A minibinder against a Variovorax DUF2383 domain-containing protein

The starting design is a 78-residue minibinder that lays its first two helices against a largely helical face of the target, a DUF2383 domain-containing protein from Variovorax.

Target sequence: MAKDQNLFHTDDLAFDALVGETLTNENVVHVLNHLLEGTRDGAHAFRVYVDEVKSRRLKEVFASRAAQCQAAASQLVELVITCGGQPVGGGTALGAVHRGWAHVKAAVGATRDSSVLQACERADVAAVARYREALALRLPLGVRQILQMQAHDAQCGLEQVRNLRHTLRARLQSQL

Starting binder: MSKIERIGKKFAAFFEFVMKNPDLSKKRKVEVLEKMLYYAEQMNEENAEAKFEQFMQMLSGEDPELAQGFLKYLKERQ

Co-folded model of the target and the binder:
């Protein structure tokens, strides 16, 4: 039975034309499920952040971000099913660590709005990187279009958090 | 299973080890877990194993007894 390496080695351009310049559905499913795991982690994390921040404005920001993540996860589930795959049901081991970490910090009284924003920025950087990695692959057009929209939303969220952190730093410096 | 998830489980095992360790103060648990997360959050598919090794090298230099205890903990689980 012919190996995939022989198929791609000889006629990569011709193969792309015959297949349509895209990954196989199995490979697309793996990419989508990786994004889905991270997105489920994000939705849960933002709900935790709502509880931990003191600022009402930040509670509203994080509640909106949690809803965006939940909607993005639902879209990813539909894409996985459309590609003939099985959507993952949960998040990652590291996501569970981050949720446990939030609990530990709260129990020792170490939670501050600036610390929550820092954790959120780290998570948003990781989310943007996950989308960037996925979009570097030859995805089917319909999948690519949805992921581009989700990546744009993730980038906007990252910029929002960075602006909030900048505003807090500027206020602290003006008080000196 | 992806490299990120496989290595993520090793970080999760460290978290569990620290939380179950009766010899660590709450302050020390927070300190060491924050350092762990610094490395864990930088993982990608290409560098996941290296990030875990960097964390273990840092831990071995800073607190060799804790690092040895964790390695023993890992062997006993598998």
């Amino acid at each position: 039975m012919a190996k995939d390496q022989n198929l791609f080695h000889t006629d990569d351009l011709a193969f792309d034309a015959l297949v349509g310049e895209t990954l196989t559905n199995e490979n697309v499913v793996h990419v989508l499920n990786h994004l889905l795991e991270g997105t489920r982690d994000g939705a849960h994390a933002f709900r935790v952040y709502v509880d931990e921040v003191k600022s009402r404005r930040l509670k509203e920001v994080f509640a909106s971000r949690a809803a965006q993540c939940q909607a993005a996860a639902s879209q990813l589930v539909e894409l996985v099913i459309t590609c003939g795959g099985q959507p993952v049901g949960g998040g990652t081991a590291l996501g569970a660590v981050h949720r446990g970490w939030a609990h530990v910090k709260a129990a020792v009284g170490a939670t501050r709005d600036s610390s929550v924003l820092q954790a959120c920025e780290r998570a948003d950087v990781a989310a943007v990187a996950r989308y960037r990695e996925a979009l570097a692959l030859r995805l089917p057009l319909g999948v690519r279009q949805i992921l581009q929209m989700q990546a744009h939303d993730a980038q906007c969220g990252l910029e929002q958090v960075r602006n909030l952190r900048h505003t807090l730093r500027a206020r602290l410096q003006s008080q000196l | 299973m992806s490299k990120i998830e496989r290595i993520g489980k090793k970080f999760a095992a460290f978290f569990e080890f620290v939380m179950k360790n009766p010899d660590l103060s709450k302050k020390r648990k927070v300190e060491v877990l924050e350092k762990m997360l610094y490395y864990a959050e930088q993982m990608n598919e290409e560098n996941a194993e290296a990030k875990f090794e960097q964390f273990m090298q840092m831990l071995s230099g800073e607190d060799p007894e804790l690092a040895q205890g964790f390695l023993k903990y890992l062997k006993e689980r598998q």

The interface centres on target W101, which is surrounded by binder F15 from helix 1 and V30, L33, E34 and L37 from helix 2. To one side, binder M19 and K26 rest on target V104 and V108, respectively. To the other, binder E5, K9 and A40 cover target T92, A93 and L94, and binder E41 forms a salt bridge with target R122.

Nothing here was measured in the lab: the structures are predictions, and each effect is judged from how a model rates the interface. All substitutions are in the binder and are made on the baseline, the best design so far, which changes only when a mutant beats it.

Mutant 1. E5→M/L33→S/L37→R is predicted to impair binding. In the baseline, binder E5 hydrogen-bonds to the backbone of target A93, and both leucines lie against target W101. The mutant cannot be placed reliably, so its contacts are unknown. Trading two leucines for a small polar group and a charge plausibly leaves the indole poorly covered, but no one substitution can be blamed.

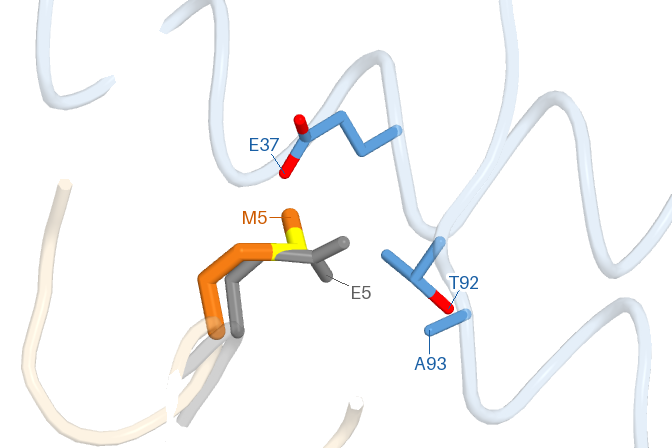
E5→M, with the mutant laid onto the baseline pose, showing the old side chain in gray, the new one in orange and target E37, T92 and A93 in blue. In every panel, a dashed line is a polar contact in that particular model; the text follows the consensus of the predictions, so the two can differ.

Mutant 2. L37→R/A40→M/E41→N also weakens predicted binding. The original residues touch target W101, L94 and H98, respectively, and the model settles on no clear arrangement for their replacements. Asparagine cannot keep the salt bridge to target R122, and the new arginine may put an unwelcome positive charge near it.

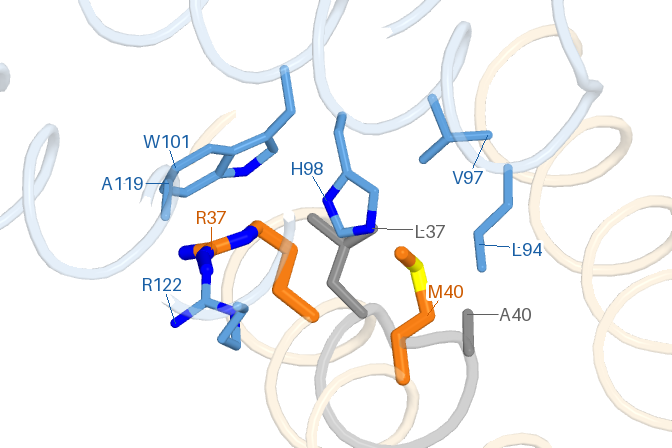
L37→R and A40→M, with target L94, H98, W101 and R122.

Mutant 3. With E5→V/K26→Y/L37→M, binding is expected to suffer. Valine cannot make the side-chain hydrogen bond to target A93, tyrosine brings a bulky ring to the contact with target V108, and methionine offers target W101 a more flexible partner. Without a trustworthy pose, these possible costs cannot be separated.

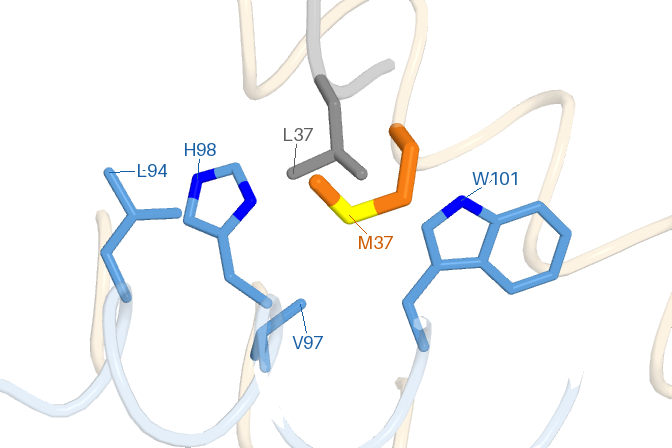
L37→M, with target L94, V97, H98 and W101.

Mutant 4. I4→Q/K26→R/L37→S impairs modelled binding. Binder I4 has no consistent target contact to lose, and arginine resembles the lysine that lies on target V108. Suspicion therefore falls on serine, which removes much of the nonpolar surface that binder L37 presents to target W101. This is only an inference, as the mutant's placement is uncertain.

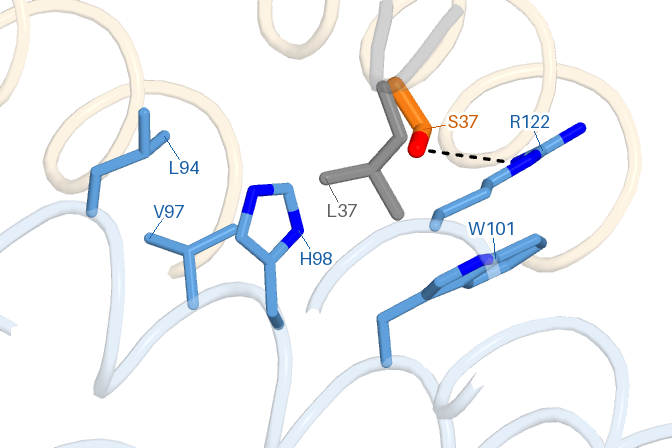
L37→S, with target L94, H98, W101 and R122.

Mutant 5. E5→Q alone is predicted to impair binding. The glutamate leans on target T92 and hydrogen-bonds to the target A93 backbone, whereas the glutamine version has no dependable binding mode. The two side chains are nearly the same size, so charge or hydrogen-bonding pattern may matter in this background.

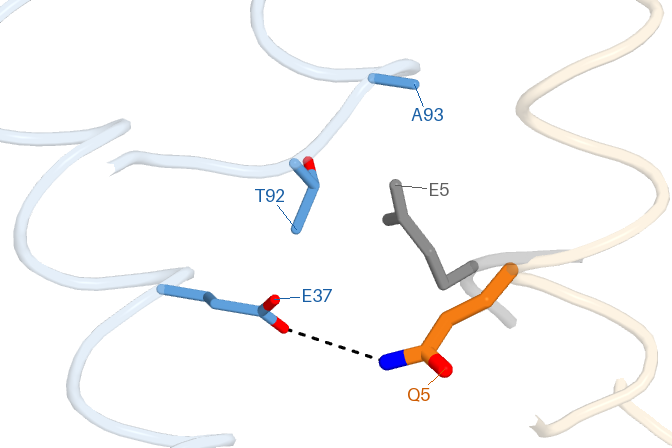
E5→Q, with target E37, T92 and A93.

Mutant 6. E41→D is predicted to improve binding and becomes the baseline. Aspartate keeps the salt bridge with target R122 and forms a hydrogen bond to target H98, which the glutamate merely rested against. Being one methylene shorter, it probably holds the carboxylate where it can serve both partners.

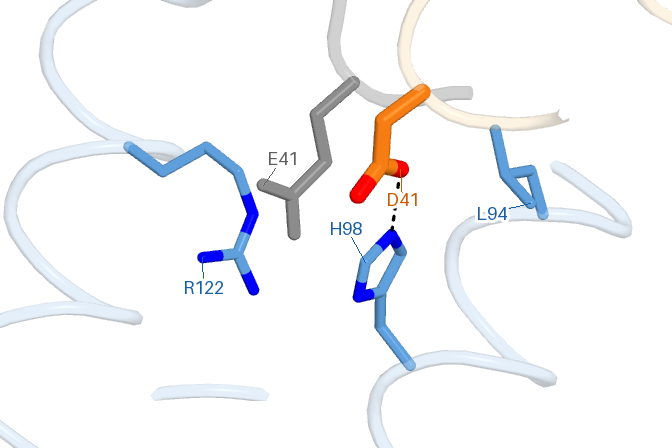
E41→D, with target L94, H98 and R122.

Mutant 7. Q42→L leaves predicted binding essentially unchanged and is not kept. Neither side chain makes a lasting contact with the target from this helix 2 position, so the added hydrophobic surface apparently has nothing to bury itself against.

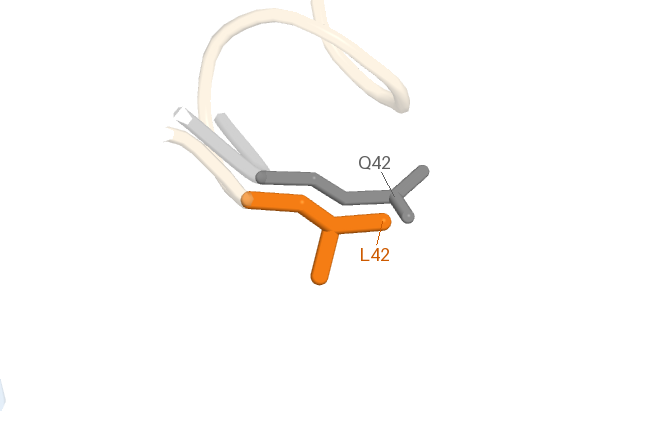
Q42→L, with no target residue close enough to be drawn.

Mutant 8. F11→I/A12→I/E34→D sharply impairs computed binding. In the baseline, binder F11 grazes target V97, binder A12 grazes target A93 and V97, and binder E34 lies along target W101. No reliable complex emerges for the mutant. Isoleucine may be too large for the alanine's space, although losing the phenyl ring or shortening the acid could also contribute.

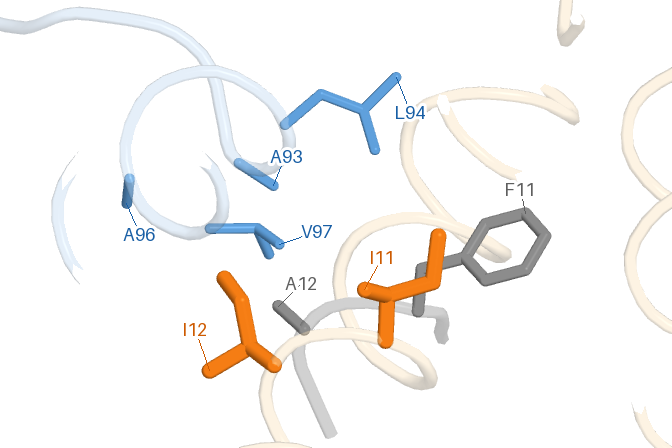
F11→I and A12→I, with target A93, L94, A96 and V97.

Mutant 9. For G8→S, the prediction is weaker binding. The helix 1 glycine just brushes target A93, and serine brushes target L94 as well, while binder V30 gains contacts with target V104 and K105. These contacts do not explain the loss; perhaps there is little room for a side chain here.

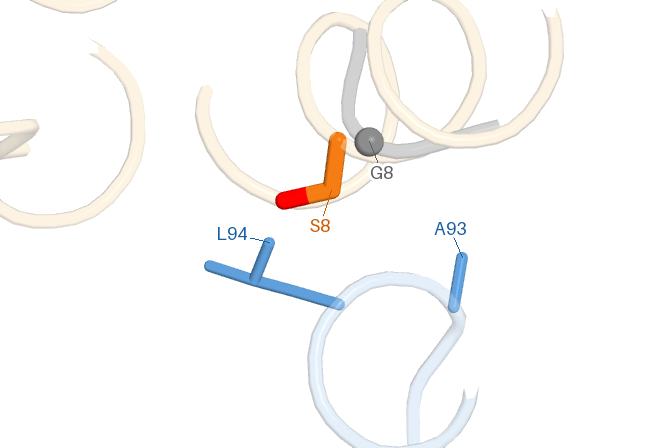
G8→S, with target A93 and L94.

Mutant 10. E5→Q, now on the baseline carrying binder D41, again impairs predicted binding. This time there is a pose to read: the glutamine hydrogen-bonds to target E37, giving up both the packing against target T92 and the bond to the target A93 backbone. The new interaction seems not to repay those it replaces.

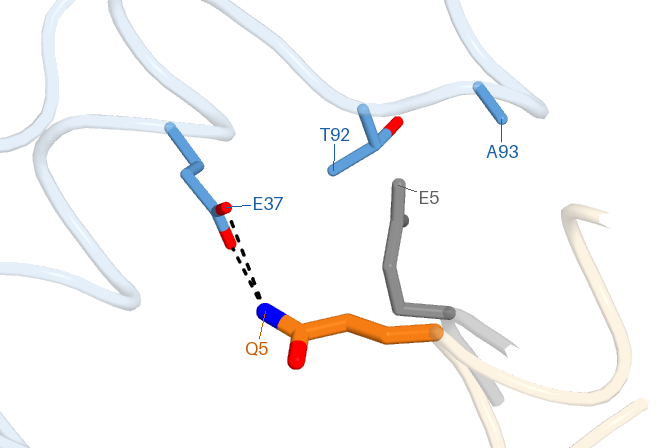
E5→Q, shown beside target E37, T92 and A93.

Mutant 11. I4→Y/E5→Q/K26→L improves modelled binding, and all three substitutions are carried forward. The tyrosine reaches target T92, where isoleucine had no regular partner. Binder Q5 here retains the glutamate's contacts with target T92 and A93, and leucine gives target V108 a fully nonpolar neighbour. Since E5→Q alone was unfavourable twice, the gain probably comes from the tyrosine, the leucine or both, though the glutamine may behave differently in their company.

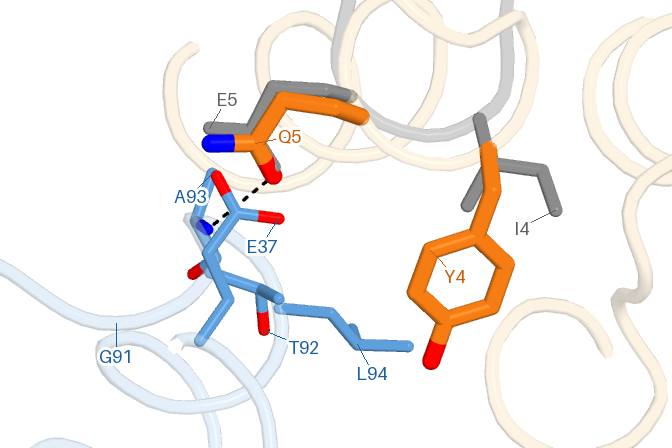
I4→Y and E5→Q, with target E37, T92, A93 and L94.

Mutant 12. L37→F/N44→T/E46→A is expected to improve binding, making it the new baseline. Phenylalanine keeps the leucine's contacts with target H98 and W101 and extends to target L94. Binder positions 44 and 46, previously unengaged, take up another patch. In the binder's loop, T44 lies against target A126, A129, R130 and E133 and hydrogen-bonds to that glutamate. In helix 3, binder A46 touches target E133 and makes a backbone hydrogen bond with it. The pose also shifts: binder Q5, A12 and V30 gain packing with target E37, A93 and V104, respectively, while binder K9 leaves target A93, and the hydrogen bonds from binder Q5 to target A93 and from binder D41 to target H98 disappear. With so much moving, the credit belongs to the set.

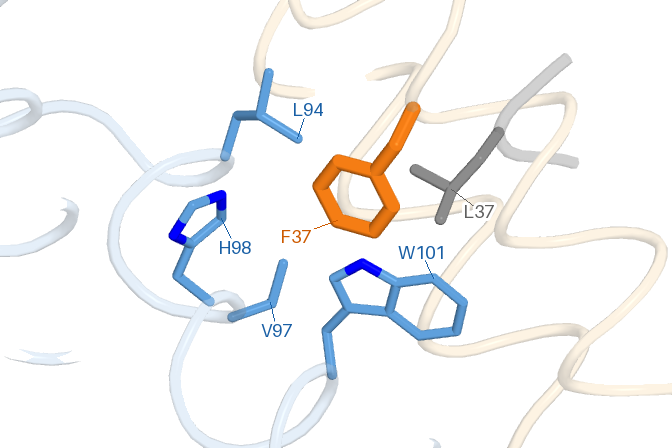
L37→F, with target L94, V97, H98 and W101.

Mutant 13. M43→L strengthens predicted binding and joins the baseline. This loop residue makes a backbone hydrogen bond to target R130 both before and after, so the contacts do not account for the gain. Leucine, still hydrophobic but less flexible, may steady the loop.

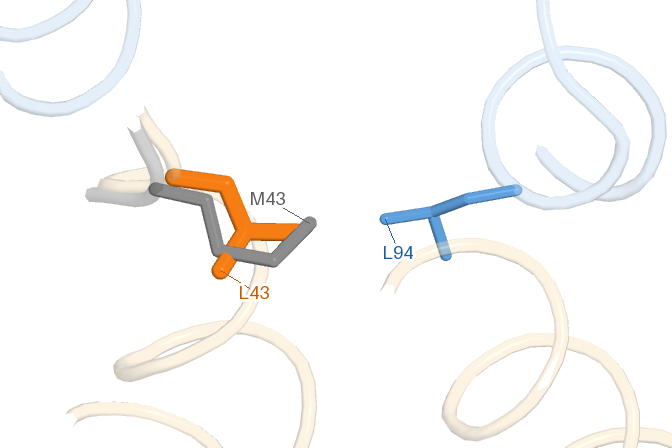
M43→L, with target L94.

Mutant 14. F15→H is predicted to impair binding severely. The phenyl ring spans target V97, G100 and W101, where the glycine's lack of a side chain leaves room on the helix surface. With histidine, the model finds no convincing pose. A smaller, more polar ring is presumably a poor match for this nonpolar patch.

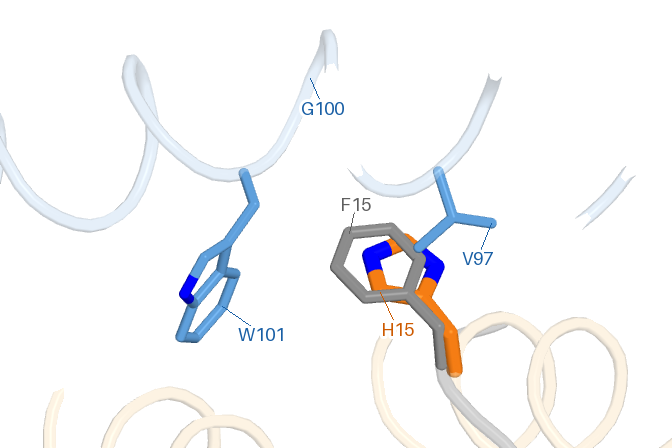
F15→H, with target V97, G100 and W101.

Mutant 15. L43→E brings a large drop in predicted binding. Glutamate could in principle keep the leucine's backbone hydrogen bond to target R130, yet the binder can no longer be placed with confidence. With leucine ahead of methionine and glutamate far behind leucine, the position seems to need a nonpolar side chain, perhaps because it is partly buried.

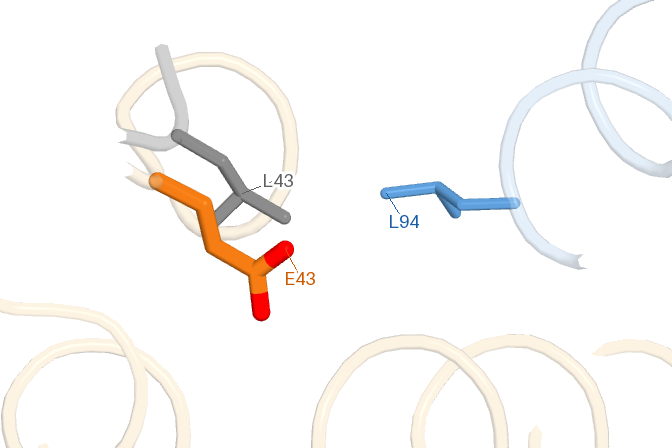
L43→E, with target L94.

The best design overall is mutant 13, which differs from the start by I4→Y/E5→Q/K26→L/L37→F/E41→D/M43→L/N44→T/E46→A. It is predicted to bind far better than the starting design, and its interface is modelled with confidence.

Final binder: MSKYQRIGKKFAAFFEFVMKNPDLSLKRKVEVLEKMFYYADQLTEANAEAKFEQFMQMLSGEDPELAQGFLKYLKERQ

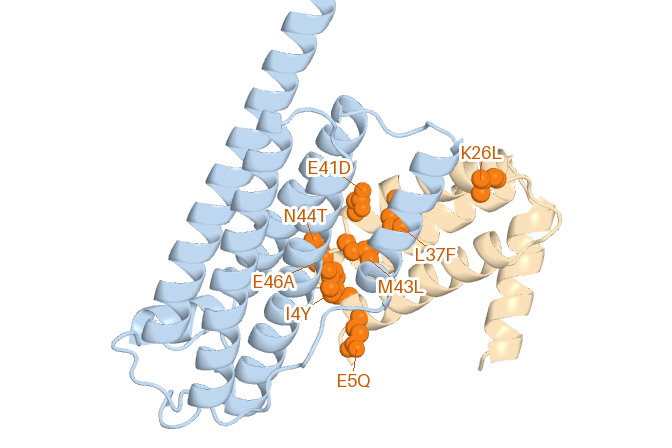
The whole final complex, with the target in pale blue, the binder in pale orange and the side chains that differ from the start as orange spheres.

The predictions favor a binder that covers the target's nonpolar stripe from L94 through W101 to V108. In the final design, binder F15 and F37 supply aromatic rings against target W101, supported by binder V30, L33 and E34. Binder M19 and L26 cover target V104 and V108, while binder F11 and A40 meet target L94.

Around that core, the favored contacts are more polar. Aspartate is preferred to glutamate at binder position 41, opposite target R122. Binder Y4 lies against target H34, G38, T92 and R130 and hydrogen-bonds to target D41, while binder T44 and the backbone of the next two residues engage target E133. The tyrosine and threonine, like binder F37, were tested only in combinations, whereas leucine at binder position 43 helps predicted binding on its own.

The predictions argue against histidine at binder position 15, an acid at 43, serine in place of glycine at 8, and glutamine at 5 as a lone change. Less directly, they also discourage polar or charged residues at binder positions 33 and 37 and extra bulk at 12.